# Mutating a minibinder against a VOC family protein

The target is a VOC family protein from Actinomycetes.

Target sequence: MTEELGHLARGVDHAAFPTFDPAGTVRFYHDILGFPIVHSVCAVGWGPSDHPDFVHFFFDIGKGDRLAFFYYFGLGQFSEPGQDAYATHGPEVPGFFRDSRHLAIHVDSEDALAEYRRRLEDNDWTVEMQVKHETIESIYTHDPNGFLVEFTYPTRETTKVDDEDAELTVRALLDVVSGDEQPTLSKLWARKAELIVANAATALEGQQGR

Starting binder sequence: MSREKQIRKLAAKQMAATFAEYADPDNKEEIQEMADLLSALIDGSEEAGIKIAELIDKVKARKYFGR

A model of the two together, with the target as the first chain:
């Protein structure tokens, strides 16, 4: 028997990323995409004695959600066009790993998705991919900081089957990564099948009152 | 029917429901493969259970990426 914790969160207040290109960032999010600048904080350091001075600024990305950036003073020069490779995407990080960290912004419809695609393309910004996933449709681009940004609307609702399968998959993953042997997808599938059989055994005992 | 077979039958029912969520109804070979694997699971094949989990994930991934 497990206890369930209450779900008291209301969602995401903001996501935050660094920028070494505040002009490009404002052009992308405010000027092209139309997200208003709604809040900022300027600070002399923060907690640790070696923390740089900074500006923290926010865009409204809809329905009370915000996307924020930090610009740090004194970290070397990143004001030159084409010189900003240092901190935003790491020169040695493989693309699959770097792009695993991305932001997906909800839009309400296919028409809204098409409008954001149009704004980007009309301003010479490449939309790198448009994909219809099973539950969503998305467009993808990188912002001027090298962060992958996605716009997405749902094409179907997820179901209890989706949620239960996801929980079994994650439980199997945890079991295989905690083991003494190298985790593999083949081991995950074996563990997942075991979990399903074990759950069936428990369910049968409950039905038979034993 | 033995208790062990009853358990495998319940597991097969869950696996079939999950497969049905993602399966392409026009891919008759894949539907037949799943049916054969479910039958083998009920008959006691542990390997069939693993192959079912693998097939569901491959079908799910293919559907997610549009293929």
């Amino acid at each position: 028997m497990t206890e369930e914790l209450g779900h008291l969160a209301r969602g995401v207040d903001h996501a935050a990323f660094p920028t070494f290109d505040p002009a490009g960032t404002v052009r992308f999010y405010h000027d092209i995409l139309g997200f208003p600048i709604v809040h900022s904080v300027c600070a002399v350091g923060w907690g640790p004695s070696d923390h740089p001075d900074f500006v923290h600024f926010f865009f409204d990305i809809g329905k009370g959600d915000r996307l924020a950036f930090f610009y740090y003073f004194g970290l070397g020069q990143f004001s030159e066009p084409g010189q900003d490779a240092y901190a935003t995407h790491g020169p040695e990080v493989p693309g699959f790993f770097r792009d695993s960290r991305h932001l997906a912004i909800h839009v309400d419809s296919e028409d809204a998705l098409a409008e954001y695609r149009r704004r980007l393309e009309d301003n010479d910004w490449t939309v790198e991919m448009q994909v219809k996933h099973e539950t969503i449709e998305s467009i993808y681009t990188h912002d001027p900081n090298g962060f992958l940004v996605e716009f997405t609307y749902p094409t179907r609702e997820t179901t209890k089957v989706d949620d239960e399968d996801a929980e079994l998959t994650v439980r199997a993953l945890l079991d295989v990564v905690s083991g003494d042997e190298q985790p593999t997808l083949s081991k995950l599938w074996a563990r997942k099948a075991e979990l399903i059989v074990a759950n069936a055994a428990t369910a049968l005992e409950g039905q038979q009152g034993r | 029917m033995s208790r062990e077979k009853q358990i495998r039958k319940l597991a097969a029912k869950q696996m079939a429901a999950t497969f049905a969520e993602y399966a392409d109804p026009d891919n008759k070979e894949e539907i037949q493969e799943m049916a054969d694997l479910l039958s083998a699971l009920i008959d006691g094949s542990e390997e069939a259970g693993i192959k079912i989990a693998e097939l569901i994930d491959k079908v799910k991934a293919r559907k997610y990426f549009g293929r």

All structures here are computed, so every effect on binding is a prediction, not a measurement.

## R3G/D57N

What does R3G/D57N, in binder helices 1 and 3, do to the starting design?

It brings a predicted loss. G3 gives up arginine's salt bridge to target E205 and hydrogen bond to Q208. N57 still touches target W189 and avoids repulsion from D165, but loses the hydrogen bond to W189 and salt bridge to K192. The starting design remains the template, the best design so far, on which each candidate is built.

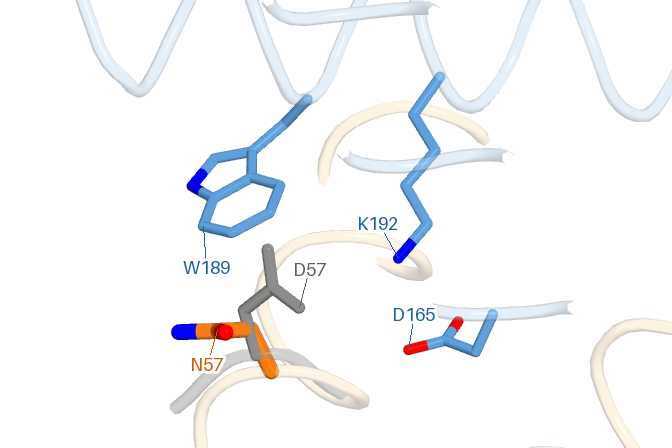
D57N near target D165, W189 and K192, with the old side chain gray, the new one orange and target residues blue. Each close-up shows one of several predicted models, with close polar atoms joined by dashes; the text counts only contacts that most of the models share.

## A11M/E21M

How does A11M/E21M, both in helix 1, compare?

It scores far below the template. M11 reaches beyond target V197 to A193 and I196, while binder M15 loses touch with A193, which suggests crowding. M21 escapes the like charge of target D162 but forfeits a hydrogen bond to T159.

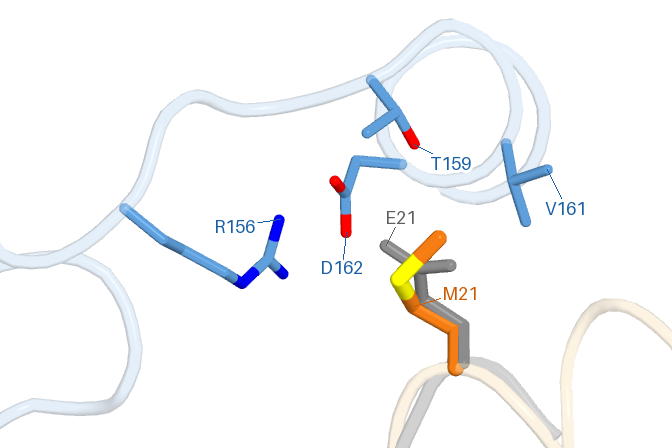
E21M beside target R156, T159, V161 and D162.

## Q6T/A11D

What follows from Q6T/A11D in helix 1?

This candidate is expected to be a much weaker binder, and its placement is uncertain. In the template, Q6 hydrogen-bonds to target Q208 and A11 rests against V197. Threonine may be too short for that bond, and aspartate would put a charge against a nonpolar surface.

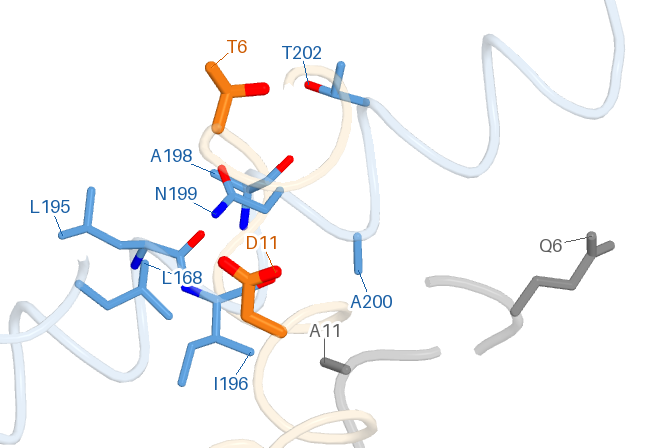
A11D and Q6T overlaid on the earlier pose, near target residues including I196, N199 and A200.

## Q6E/I7F

How does Q6E/I7F, at neighboring helix 1 positions, fare?

It is far inferior by the score, with no reliable binding geometry. Glutamate adds negative charge near target E205, and a rigid ring may fit poorly where I7 meets A200 and A201.

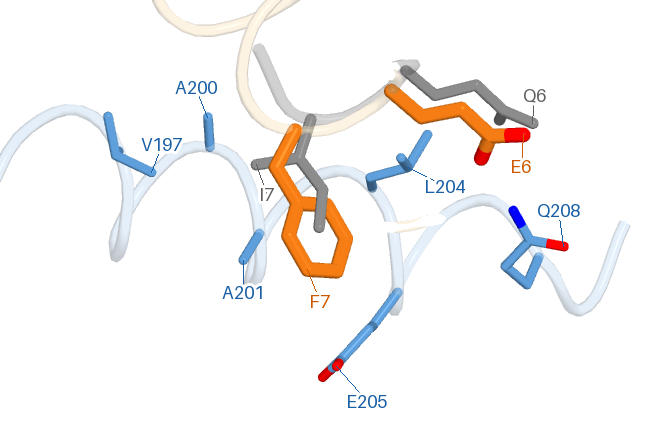
I7F and Q6E with target V197, A200, A201, L204, E205 and Q208.

## Q6F/D57W

What does Q6F/D57W, with aromatic rings in helices 1 and 3, do?

It is expected to reduce affinity sharply. The model cannot place this binder with confidence, but the rings replace polar groups that bond to target Q208, W189 and K192, a plausible cost.

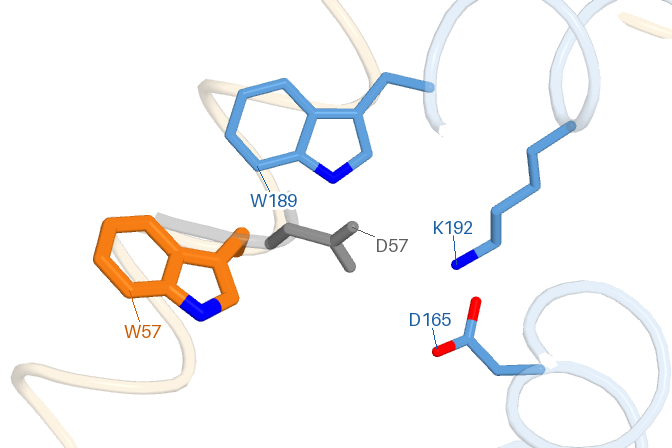
D57W near target D165, W189 and K192.

## D57N/K63A

How does D57N/K63A, in helix 3 and the loop after it, compare?

It scores below the template. N57 again loses its polar links to target W189 and K192, while A63 touches target E134 without lysine's salt bridge. Both D57N candidates fall behind, hinting that aspartate matters, though neither isolates it.

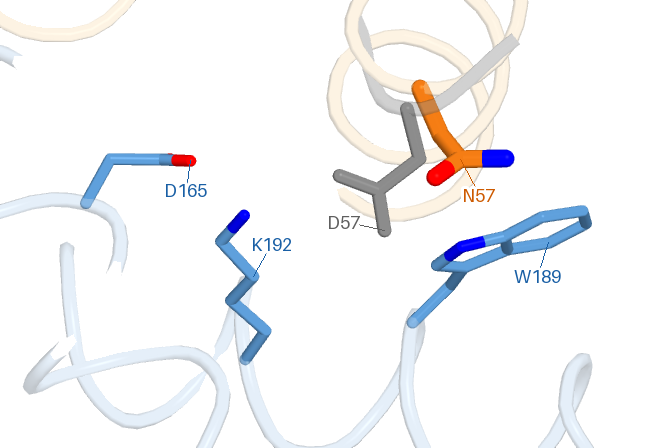
D57N alongside target D165, W189 and K192.

## I7R/F65Y

What comes of I7R/F65Y, in helix 1 and the terminal loop?

The result is a large predicted loss, with no dependable pose. Arginine brings charge to the nonpolar patch at target A200 and A201. F65 only grazes target H133, so position 7 seems the likelier cause.

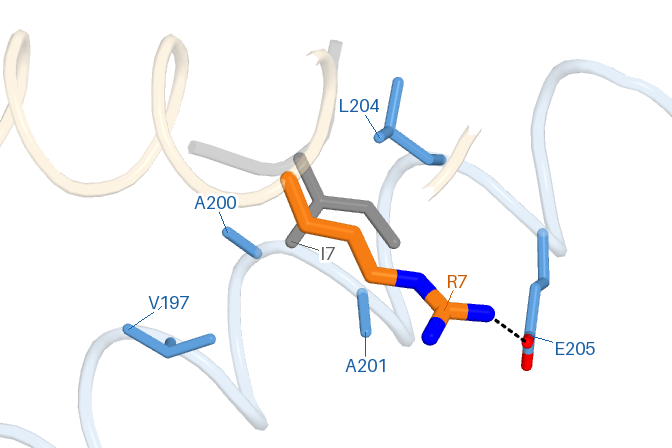
I7R near target V197, A200, A201, L204 and E205.

## L10F/E54D

How does L10F/E54D, in helices 1 and 3, perform?

It scores far below the template, and its docking is unresolved. L10 normally lies against target A200 and L204, and E54 against W189. The shorter aspartate might lose that contact, but the mutations' effects cannot be separated.

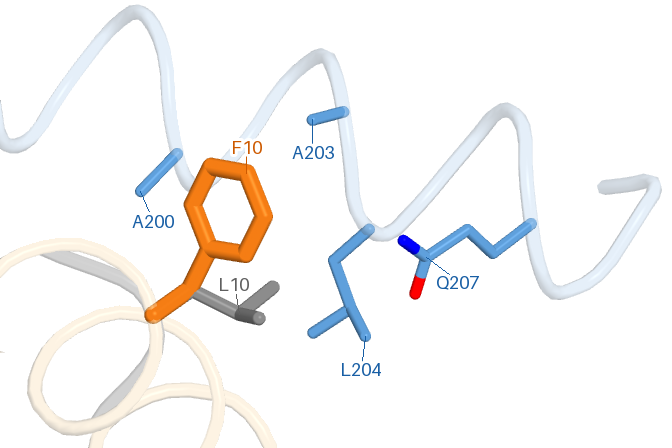
L10F overlaid on the earlier pose, with target A200, A203, L204 and Q207.

## I7F/E54V

What happens with I7F/E54V, again in helices 1 and 3?

A much weaker binder is expected, and no trustworthy pose emerges. Phenylalanine may again fit badly at target A200 and A201. Valine is less favorable in a helix than glutamate and has less reach toward target W189.

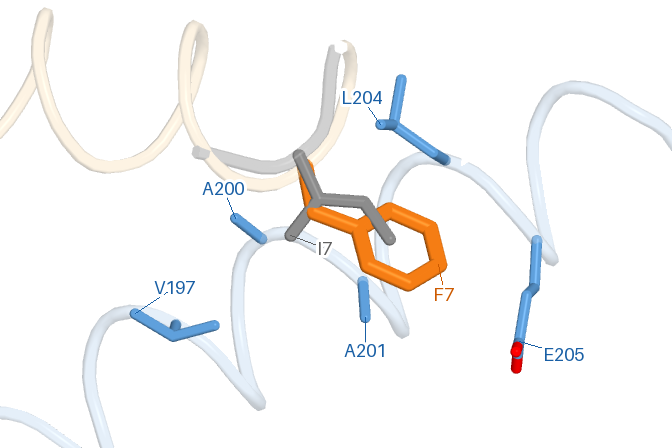
I7F beside target V197, A200, A201, L204 and E205.

## Q14F/Y64R

How does Q14F/Y64R, in helix 1 and the terminal loop, compare?

It brings a predicted gain and becomes the template. Q14 only brushes target L168 and I196, whereas F14 settles against both, plausibly burying more nonpolar surface. R64 trades tyrosine's contacts with target H133 for a hydrogen bond between its backbone and that of K132. Binder K63 leaves target E134 for V131, and binder F65 meets M129. Either mutation could drive the gain.

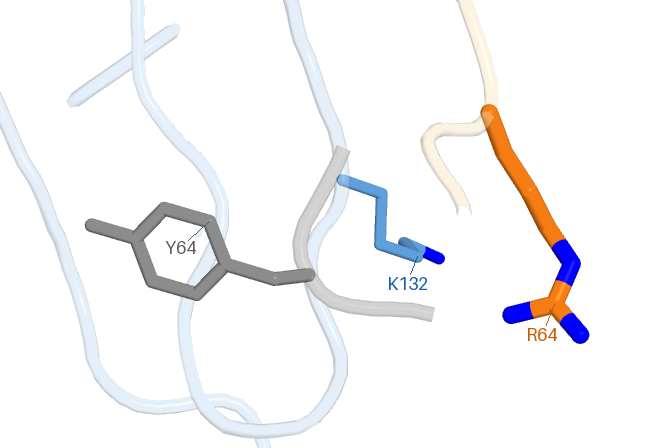
Y64R near target K132, with the old binder overlaid on the new pose.

## I7M/A11L

What does I7M/A11L in helix 1 do to this template?

It is expected to reduce affinity greatly, and the pose becomes uncertain. I7 now contacts target V197, A200 and A201, with A11 also against V197. Both replacements are nonpolar, so shape or size is the likely problem.

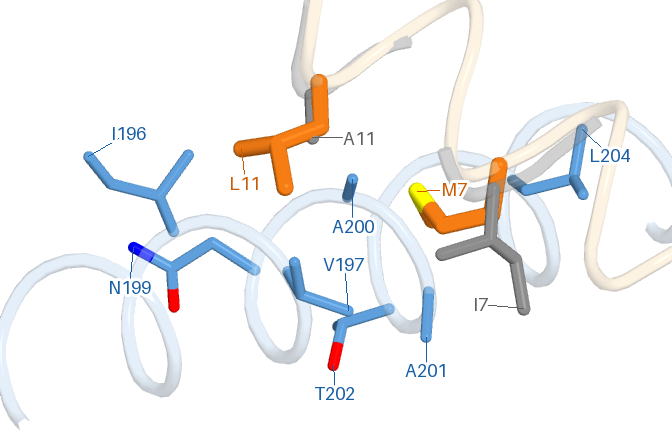
I7M and A11L overlaid on the earlier pose, near target residues including V197, A200 and A201.

## L10Y/I50M

How does L10Y/I50M, in helices 1 and 3, fare?

It scores about level with the template, which stays. Y10 keeps target A200 and L204 and adds A203, while M50 keeps W189 and A190 and adds S186. Extra contact brings no clear benefit, but position 10 can apparently accommodate a ring.

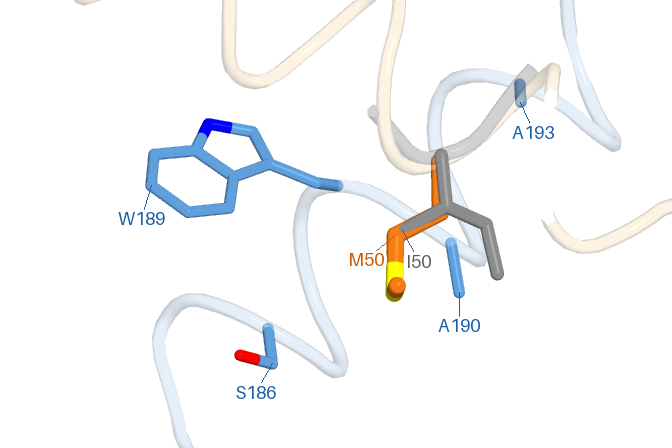
I50M with target S186, W189, A190 and A193.

## E21L/A53L

What follows from E21L/A53L, with leucines in helices 1 and 3?

This candidate is superior by the score and becomes the template. E21, which by now forms a salt bridge with target R156, also sits near the like-charged D162. L21 sheds both interactions and lies against R156 and V161, while binder Y22 gains a hydrogen bond to R156. A53 touches only target W189, but L53 also reaches K192, A193 and I196. Relieved repulsion and fuller packing could both contribute.

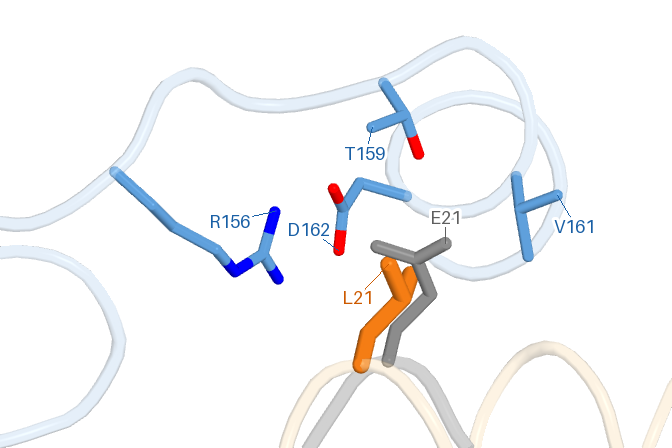
E21L beside target R156, T159, V161 and D162.

## L41F/E54K

How does L41F/E54K, in helices 2 and 3, compare?

It gives a large predicted loss. K54 loses glutamate's contact with target W189, and neither residue at binder position 41 steadily touches the target. Binder I7, L10 and Y22 also lose contacts with target A200, L204 and R156, respectively. The ring may disturb the binder's fold, though the contacts do not establish this.

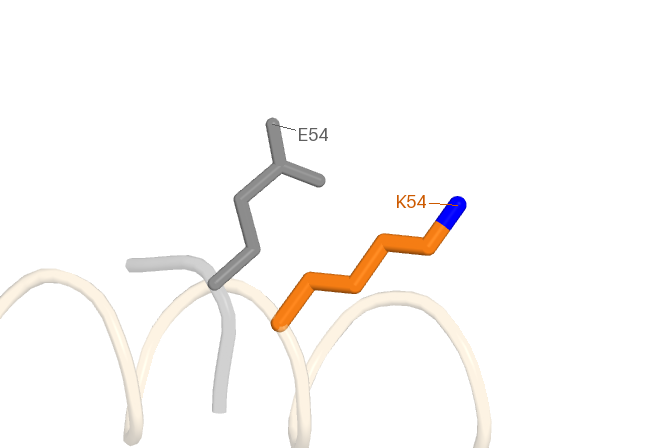
E54K with the old binder overlaid on the new pose and no target residue close enough to draw.

## M15F/K60I

What does M15F/K60I, in helices 1 and 3, do?

It is far inferior by the score, without a credible pose. Phenylalanine may not fit where flexible M15 meets target A193 and I196, and isoleucine cannot keep K60's salt bridge to target D165.

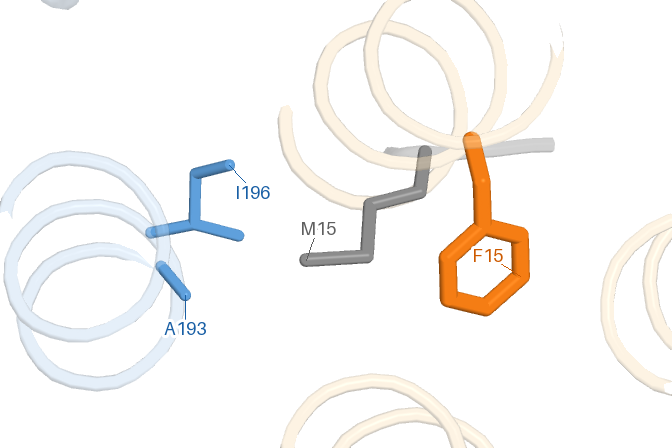
M15F near target A193 and I196.

## What the target wants

The best design carries Q14F/Y64R and E21L/A53L. It scores far above the start and has a confidently predicted interface.

Final binder sequence: MSREKQIRKLAAKFMAATFALYADPDNKEEIQEMADLLSALIDGSEEAGIKILELIDKVKARKRFGR

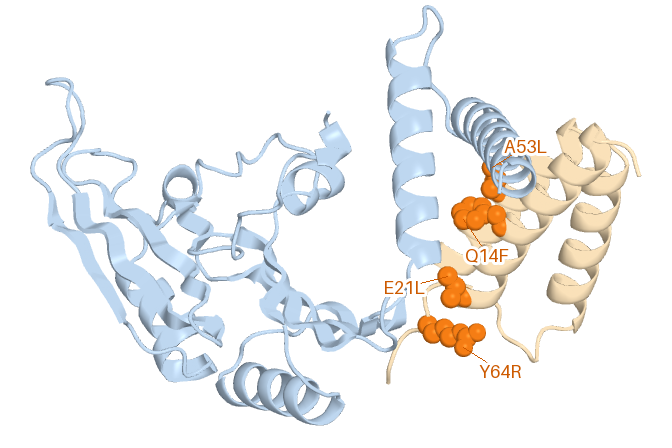
The final complex, with the target pale blue, the binder pale orange and mutated side chains as orange spheres.

The predictions favor a closely fitted nonpolar face along the target helix from W189 to L204. Binder I7, L10, A11 and M15 supply it from helix 1, with I50 and L53 from helix 3. There appears to be room for an aromatic ring at binder position 14, against target L168 and I196, and for leucine at 21, against V161 and R156.

Around this face, the models favor keeping the salt bridges from binder R3 to target E205 and from K60 to D165. They also support hydrogen bonds from binder Y22 to target R156 and D162, and from D57 to W189, with E54 lying alongside that tryptophan. The binder's tail pairs through the backbones of R64 and G66 with target K132 and Q130.

The predictions discourage charge or added bulk at binder positions 7 and 11, and replacing Q6, E54 or D57. Because every mutation comes paired with another, these preferences remain inferences.